# S-protein homolog from *Lupinus luteus* (yellow lupin)

Target sequence: MIMVGSSIHTLRFFSLSLLVVSLVTLSDGRSVNIKNYLRNDLLSILCRSEDKHLGMKVLNYERELTLPIEAKISKTSTFTCNMEWNGRIHKLDVFNSERDGKVGKDLKWSIQNDRPCLWNYSTNKYDLCKYSYS

Starting nanobody, numbered sequentially along the chain: QVQLVESGGGLVQAGGSLRLSCAASGYLGGVTFMGWFRQAPGKEREGVAAMDLKDGETLYADSVKGRFTISRDKGKNTVYLQMDSLKPEDTATYYCAAFFVLGDDLLSKQWGQGTQVTVSS

The two are predicted to dock like this:
Amino acid sequence: MIMVGSSIHTLRFFSLSLLVVSLVTLSDGRSVNIKNYLRNDLLSILCRSEDKHLGMKVLNYERELTLPIEAKISKTSTFTCNMEWNGRIHKLDVFNSERDGKVGKDLKWSIQNDRPCLWNYSTNKYDLCKYSYS
Amino acid sequence: QVQLVESGGGLVQAGGSLRLSCAASGYLGGVTFMGWFRQAPGKEREGVAAMDLKDGETLYADSVKGRFTISRDKGKNTVYLQMDSLKPEDTATYYCAAFFVLGDDLLSKQWGQGTQVTVSS
Repeated sequence: MIMVGSSIHTLRFFSLSLLVVSLVTLSDGRSVNIKNYLRNDLLSILCRSEDKHLGMKVLNYERELTLPIEAKISKTSTFTCNMEWNGRIHKLDVFNSERDGKVGKDLKWSIQNDRPCLWNYSTNKYDLCKYSYS
Repeated sequence: QVQLVESGGGLVQAGGSLRLSCAASGYLGGVTFMGWFRQAPGKEREGVAAMDLKDGETLYADSVKGRFTISRDKGKNTVYLQMDSLKPEDTATYYCAAFFVLGDDLLSKQWGQGTQVTVSS
């Protein structure tokens, strides 16, 4: 005799808790900090990534801008700042996932007239000055 | 193109006051900040004050903070620099600037002709 009427209870139709659709900005847990060390100058700065467009900011001396680093499903991401002072444009990749992806700490930049310098956590100074504006 | 016309410069004794005006005219699309710069003889141009036109937020160079005030007419394209407690070291040509973003990311400024401020001791 074959048993008839074995049934499997249907699963729940869906879980809306799995579909919380609010666009949560994913954070890498790190930030980029950009500090104006142009003595007696106003730094015009505009930073963007592929997905994020920040409006222009103007920073007086020793003021800073902090940008959260967004985690991306793709491995490649770049956060670029265009800056202007004295009628000249200066461009800096303030975060690049290939260059900086292994750094486990916030990136802290000093904007100086001749070159940008990165914070060195070993010395607690902006003494990593091997970078340049493009 | 935006055009900027400064006025209100002049000769003043130390401790005195002046009020500079900058009237903006023409096409103002892309203008995000307006501000004041100055250049003394033999020195580089330096920033003095700026205002975010979106929300009215202001910033000042440390050398003028508490003495100078940037303001604007509400809904107008005129900014002012009130300069109080003037010192001889404030002597310079003062320039108004309009800050632009062109396209996605090109930062530029449009400048006025400048107005002379001379502070005698």

Every structure and every outcome below was computed: a model scored predicted interfaces, and nothing was measured at the bench.

## Trial 1: F33I

The substitution F33I, in CDR1, ranked far worse than the template, which therefore stayed as it was. In the template, the binder's Phe33 lay against target residues Met56, Lys57 and Val58. With isoleucine there, the model could not settle on a dependable placement, so no replacement contacts can be described. A likely reason is the loss of the aromatic ring: isoleucine is greasy too, but smaller, and offers less surface to this patch.

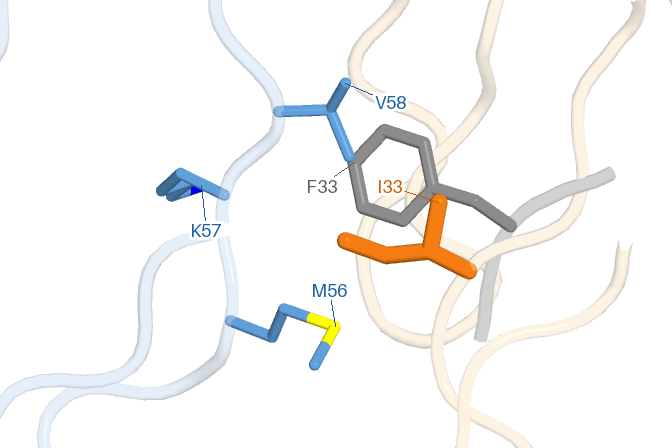
F33I, with the old side chain in gray, the new one in orange and target residues Met56, Lys57 and Val58 in blue. The close-ups each come from a single predicted structure, whose polar contacts are dashed; the text goes by what most predictions agree on, which may be fewer bonds.

## Trial 2: D105E

With D105E, in CDR3, the design was more likely to bind, by the model, and Glu105 was carried forward in the template. The contacts did not explain this. Asp105 had formed a salt bridge with the target's Arg48 and hydrogen bonds to its Asn82, through both side chain and backbone; Glu105 only grazed Leu46. Nearby, the binder's Asp104 gained a hydrogen bond to the target's His53, and the binder's Leu106 moved from Ile89 to Ser44 and Leu46. The substitution kept the negative charge on a slightly longer side chain, and the rearranged loop may have suited the target better.

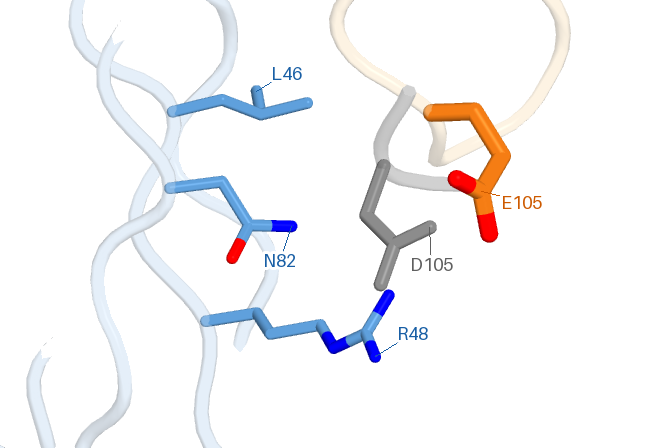
D105E, drawn with target residues Leu46, Arg48 and Asn82.

## Trial 3: F33Y

F33Y, back in CDR1, left the ranking about where it was, and the template kept Phe33. The new Tyr33 still packed against the target's Val58, touched Lys57, and used its side chain to hydrogen-bond to the backbone of Val58. Contact with Met56 was lost. Further off, Asp104 of the binder gave up its hydrogen bond to His53, while Glu105 gained a backbone hydrogen bond to Asn82. Tyrosine keeps the aromatic ring and adds a polar group, so the patch probably tolerated it, with gains and losses roughly cancelling.

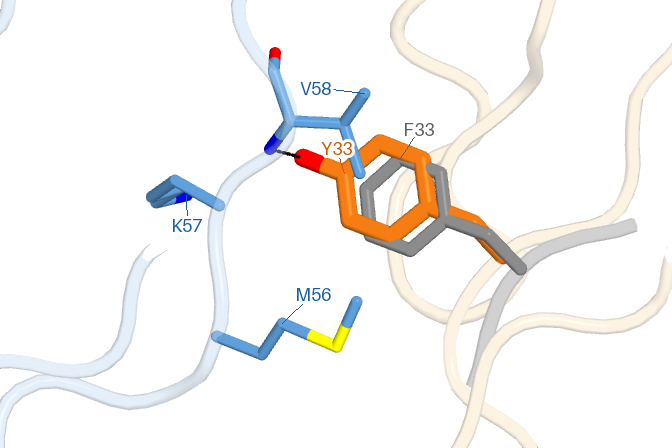
F33Y, drawn with target residues Met56, Lys57 and Val58.

## Trial 4: F99Y

The substitution F99Y, in CDR3, was expected to reduce affinity by a large margin, and Phe99 stayed. Phe99 sat against the target's Met56 and Val58. Tyr99 kept both neighbors and added Ser44, so its own contacts looked no poorer. Elsewhere, the binder's Phe37 came away from the target's Leu42, and Ser108 lost a hydrogen bond to the backbone of Gly87. One plausible reading is that the added hydroxyl, polar and slightly bulky, fitted poorly beside these greasy side chains.

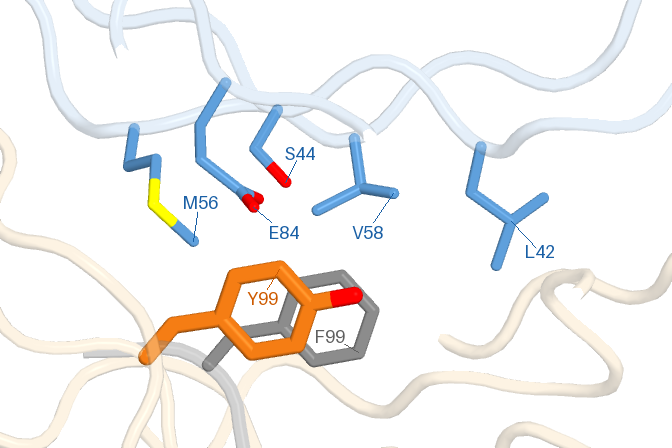
F99Y, drawn with target residues Leu42, Ser44, Met56, Val58 and Glu84.

## Trial 5: D104H

D104H, in CDR3, ranked far worse, so the template went on unchanged. Its Asp104 packed against the target's His53 and hydrogen-bonded to it. For the histidine variant, the model gave no placement firm enough to read contacts from. The change swapped a small, negatively charged side chain for a larger ring that is mostly neutral, and either the lost charge or the added bulk could be behind the drop.

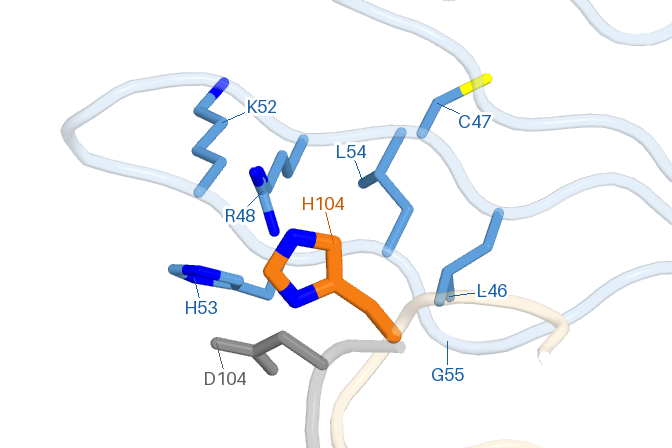
D104H, with the variant laid onto the earlier design's pose, near target residues Arg48, His53 and Leu54.

## Trial 6: E105S

By the model, E105S made binding less likely, a plain drop rather than a large one, and Glu105 was retained. Neither side chain did much directly: Glu105 grazed the target's Leu46, and Ser105 grazed Leu46 and Asn82. The visible losses were next door, where the binder's Asp104 no longer hydrogen-bonded to His53 and Leu106 came away from Leu46 and Asn82. Serine is shorter and uncharged, but the contacts cannot separate the effect of losing glutamate from that of the shifted neighbors.

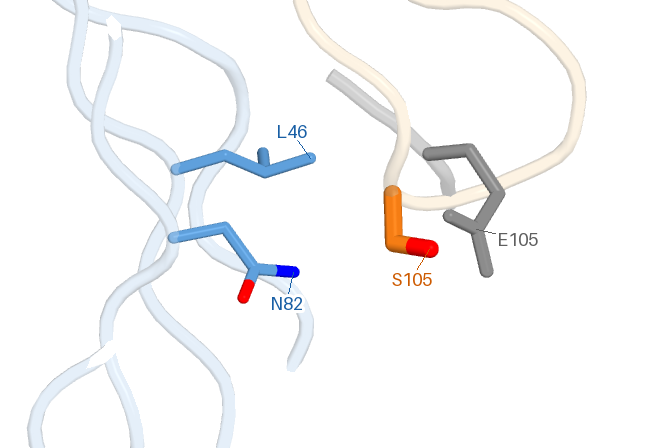
E105S, drawn with target residues Leu46 and Asn82.

## Trial 7: D104G

D104G was predicted to weaken binding greatly, and the template kept Asp104. Glycine has no side chain with which to replace the aspartate's packing and hydrogen bond at the target's His53, and again the model produced no trustworthy placement. Together with D104H, this suggests that the loop depended on something aspartate supplies, perhaps its negative charge, since a larger replacement and a smaller one both fared badly.

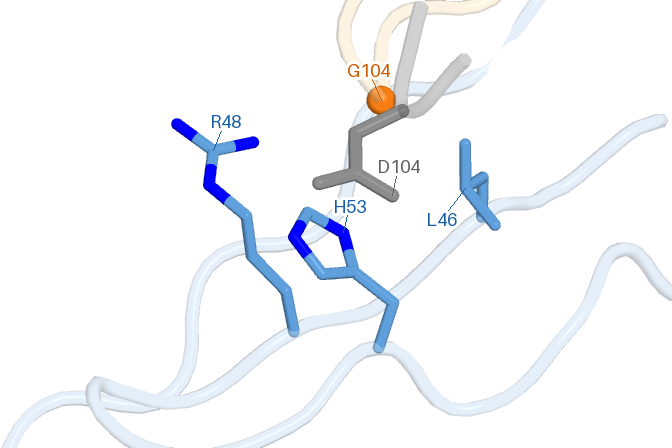
D104G, drawn with target residues Leu46, Arg48 and His53.

## Trial 8: K109L

K109L, near the end of CDR3, ranked far worse and was not carried forward. The template's Lys109 formed a salt bridge with the target's Glu84. Leucine is of broadly similar size but uncharged, so it could not have kept that attraction, and the predicted complex lost any reliable arrangement. The likeliest reason is that a greasy side chain left the acidic Glu84 without a partner.

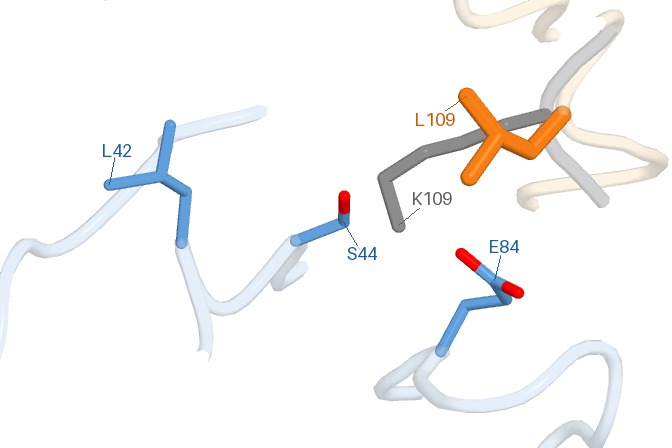
K109L, with the variant laid onto the earlier design's pose, near target residues Leu42, Ser44 and Glu84.

## Trial 9: L107P

The substitution L107P, in CDR3, was expected to enhance affinity, and Pro107 joined Glu105 in the template. Leu107 had only skimmed the target's Glu84 and Ile89. Pro107 packed against Ser44, Leu46, Met56, Asn82 and Glu84. Around it, Glu105 gained a backbone hydrogen bond to Asn82, and the binder's Leu106 returned to Ile89 while leaving Ser44 and Leu46. Asp104 lost its hydrogen bond to His53, so that single bond was evidently not essential to a good ranking. Leucine may simply have been a poor fit here, though the neighbors' shifts could have contributed too.

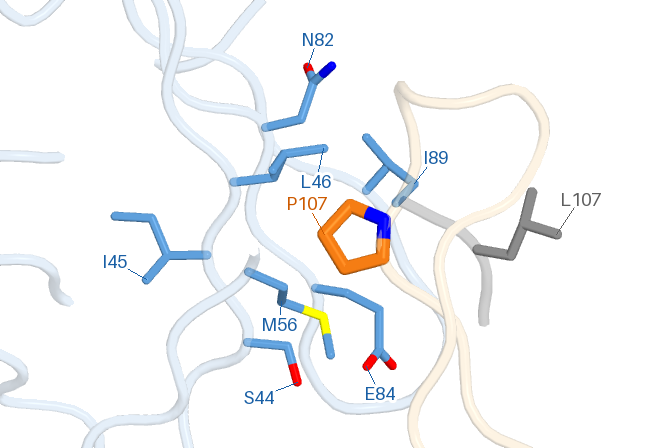
L107P, drawn with target residues Ser44, Leu46, Met56, Asn82, Glu84 and Ile89.

## Trial 10: K109R

K109R brought no clear change in ranking, so Lys109 remained. On paper the arginine did more: it kept the salt bridge with the target's Glu84, added one with Asp41, and hydrogen-bonded to the backbone of Leu42 and Glu84. The binder's Asp52 also gained a salt bridge with the target's Lys57, while Phe99 lost its contact with Met56. Both side chains are positively charged, which probably explains why the exchange was tolerated; the extra contacts earned no visible advantage.

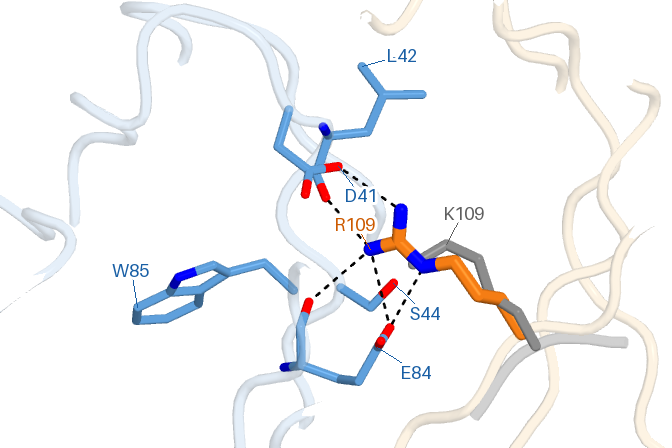
K109R, drawn with target residues Asp41, Leu42, Ser44, Glu84 and Trp85.

## Trial 11: E105I

E105I ranked about level with the template, which kept its glutamate. By this stage Glu105 was modelled in a salt bridge with the target's Arg48 and held a backbone hydrogen bond to Asn82. Ile105 gave up the salt bridge but still packed against Arg48, and the backbone bond survived. The inference is that, in this background, the charge at position 105 counted for little.

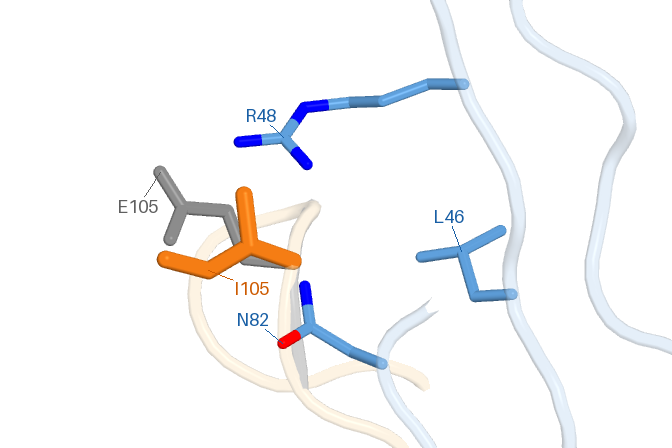
E105I, drawn with target residues Leu46, Arg48 and Asn82.

## Trial 12: F99P

For F99P the predicted loss was large, and Phe99 stayed in the template. Phe99 was packed against the target's Met56 and Val58; with proline, the model offered no placement to rely on. Proline is much smaller and has no aromatic ring, so it probably could not fill the same space. Set beside F99Y, the result suggests a position that wants phenylalanine's size without added polarity.

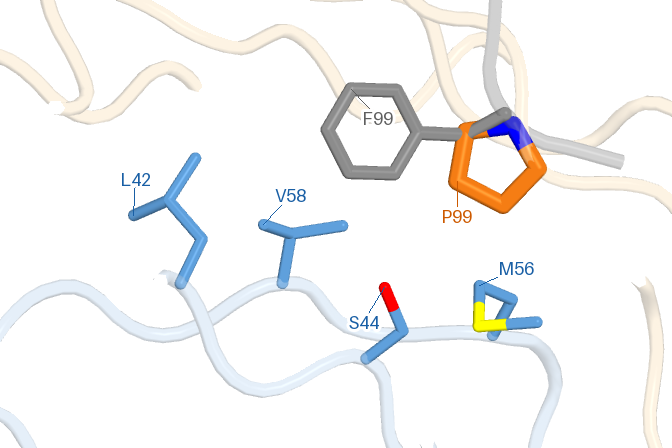
F99P, drawn with target residues Leu42, Ser44, Met56 and Val58.

## Trial 13: F33I

F33I, tried again now that the template carried Glu105 and Pro107, once more ranked far worse. This time there was a pose to examine. Phe33 had touched the target's Met56, Lys57 and Val58, whereas Ile33 reached only Val58. That fits the earlier inference: the smaller side chain without a ring covered less of the patch.

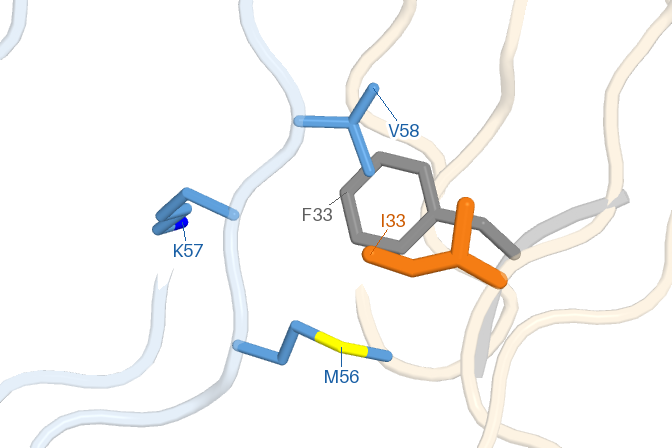
F33I in the later template, drawn with target residues Met56, Lys57 and Val58.

## Trial 14: P107S

P107S made no clear difference to the ranking, and Pro107 was kept. The contacts changed considerably, however. Pro107 had packed against five target residues, Ser44, Leu46, Met56, Asn82 and Glu84, while Ser107 merely brushed Glu84 and Ile89. The binder's Leu106 took up contacts with Ser44, Leu46 and Met56, and Glu105 lost its backbone hydrogen bond to Asn82. Leu106 may have compensated for the lost packing. Either way, proline's own contacts do not seem to be indispensable.

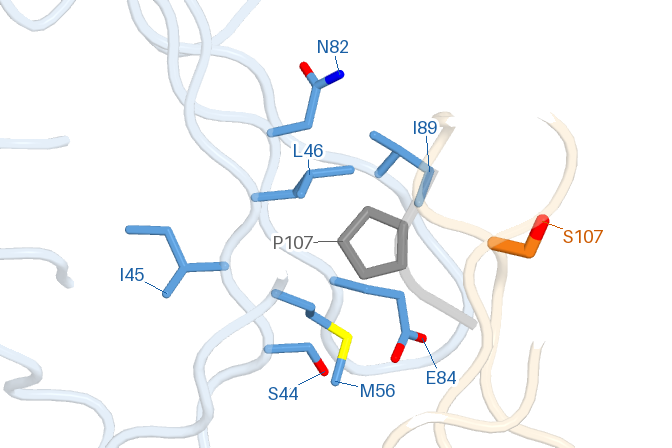
P107S, drawn with target residues Ser44, Leu46, Met56, Asn82, Glu84 and Ile89.

## Trial 15: V101F

V101F, in CDR3, was far less likely to bind, by the model, and the template held on to Val101. Both side chains packed against the same two target residues, Leu46 and Met56, so the list of contacts does not account for the fall. Phenylalanine is much larger than valine, and crowding is a reasonable suspicion, though not one the contacts can confirm.

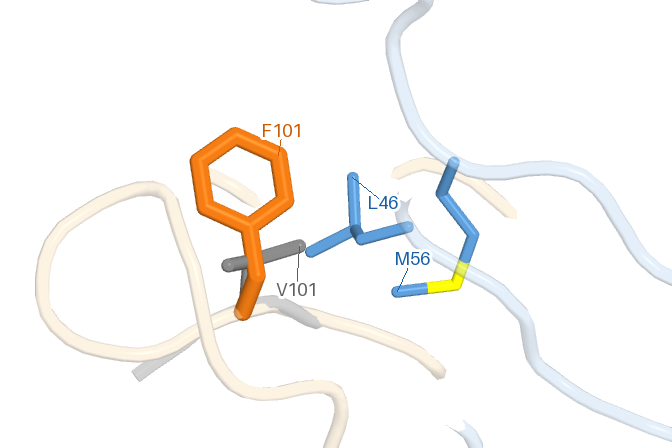
V101F, drawn with target residues Leu46 and Met56.

## Trial 16: E105T

E105T ranked about the same as the template, and Glu105 stayed in place. Threonine lost the salt bridge with the target's Arg48 but kept the backbone hydrogen bond to Asn82. As with E105I, an uncharged side chain was tolerated here, which again suggests that the salt bridge added little to the predicted affinity.

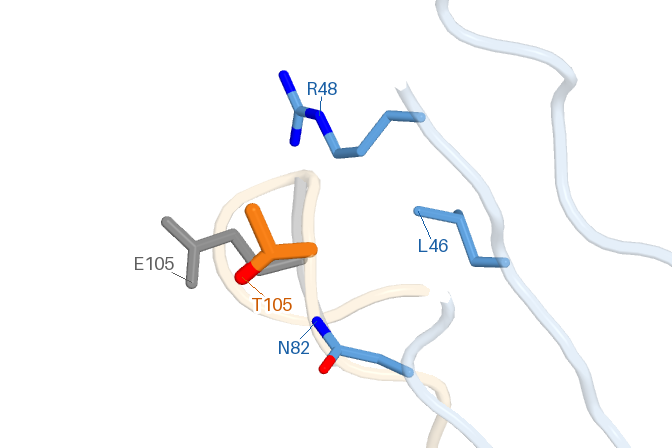
E105T, drawn with target residues Leu46, Arg48 and Asn82.

## Trial 17: F33Y

F33Y, repeated in the template with Glu105 and Pro107, ranked better this time, and Tyr33 was carried forward. Phe33 had packed against the target's Met56, Lys57 and Val58. Tyr33 kept Lys57 and Val58, let go of Met56, and hydrogen-bonded through its side chain to the backbone of Val58. Glu105 lost its salt bridge with Arg48. A ring plus a polar group probably suits this spot, but the same substitution had been neutral before L107P, so its benefit seems to depend on the background.

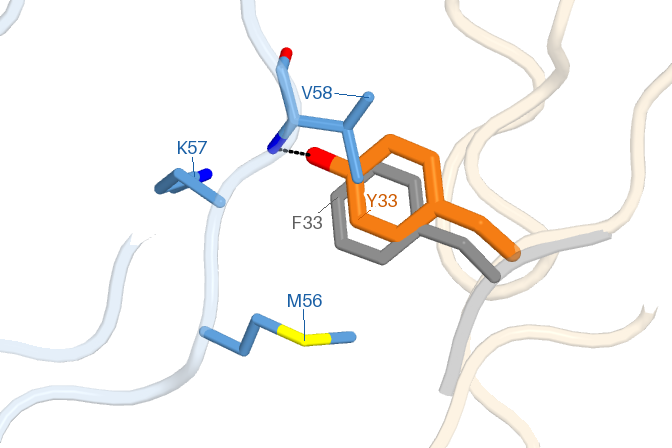
F33Y in the later template, drawn with target residues Met56, Lys57 and Val58.

## Trial 18: K109Q

K109Q was expected to reduce affinity strongly, and Lys109 remained. Gln109 still formed a hydrogen bond to the target's Glu84, but without a positive charge it could not form the salt bridge. Leucine had failed to hold the ranking here and arginine had kept it, so charge is the most likely explanation. The model also placed the binder's Asp62 close to the target's Glu62, two like charges that may have added to the loss.

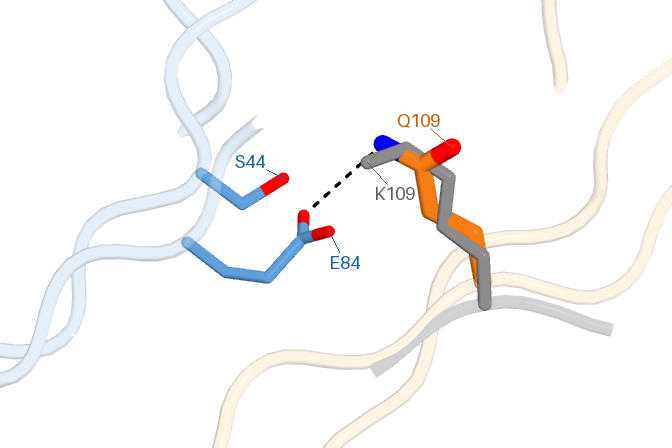
K109Q, drawn with target residues Ser44 and Glu84.

## The overall best design

The best design was the template after Trial 17, carrying D105E, L107P and F33Y. It ranked far better than the starting nanobody, with a confidently predicted interface.

Best design: QVQLVESGGGLVQAGGSLRLSCAASGYLGGVTYMGWFRQAPGKEREGVAAMDLKDGETLYADSVKGRFTISRDKGKNTVYLQMDSLKPEDTATYYCAAFFVLGDELPSKQWGQGTQVTVSS

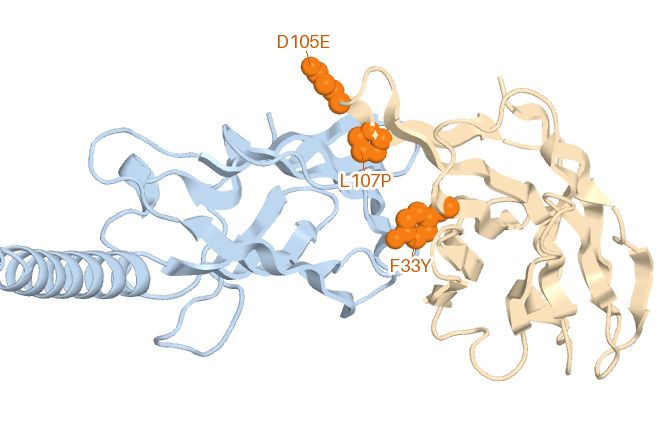
The whole final complex, with the target in pale blue, the binder in pale orange and the side chains that differ from the start as orange spheres.

## What this target wants from a binder

The predictions favor an aromatic side chain at position 33, against the target's Lys57 and Val58. Tyrosine was neutral or better depending on the background, while isoleucine fared badly twice. At 99, beside Val58, they favor phenylalanine; neither a polar hydroxyl nor a small proline was tolerated. At 101, compact valine suits Leu46 and Met56, and a bulky ring is best avoided.

Position 109 needs a positive charge facing the target's Glu84. Lysine and arginine ranked alike, while glutamine and leucine did not hold up. Aspartate at 104 is the safe choice, although its contact with His53 came and went without settling the ranking, so its role remains unclear.

Positions 105 and 107 are more forgiving. Glutamate improved on aspartate at 105, and isoleucine and threonine later matched it; serine ranked worse, but in an earlier background. At 107, proline improved on leucine, yet serine did as well as proline, so avoiding leucine may matter more than proline itself.

The framework also contributes in the final model: Phe37 packs against the target's Leu42, Gly47 pairs backbone to backbone with Asn40, and the binder's Tyr60 makes a backbone hydrogen bond to the target's Asn60. None of these was varied, so their importance is untested. Overall, the predictions favor a well-fitted greasy and aromatic patch around Met56 and Val58, anchored by a positive charge at Glu84, and they give little credit for extra contacts alone.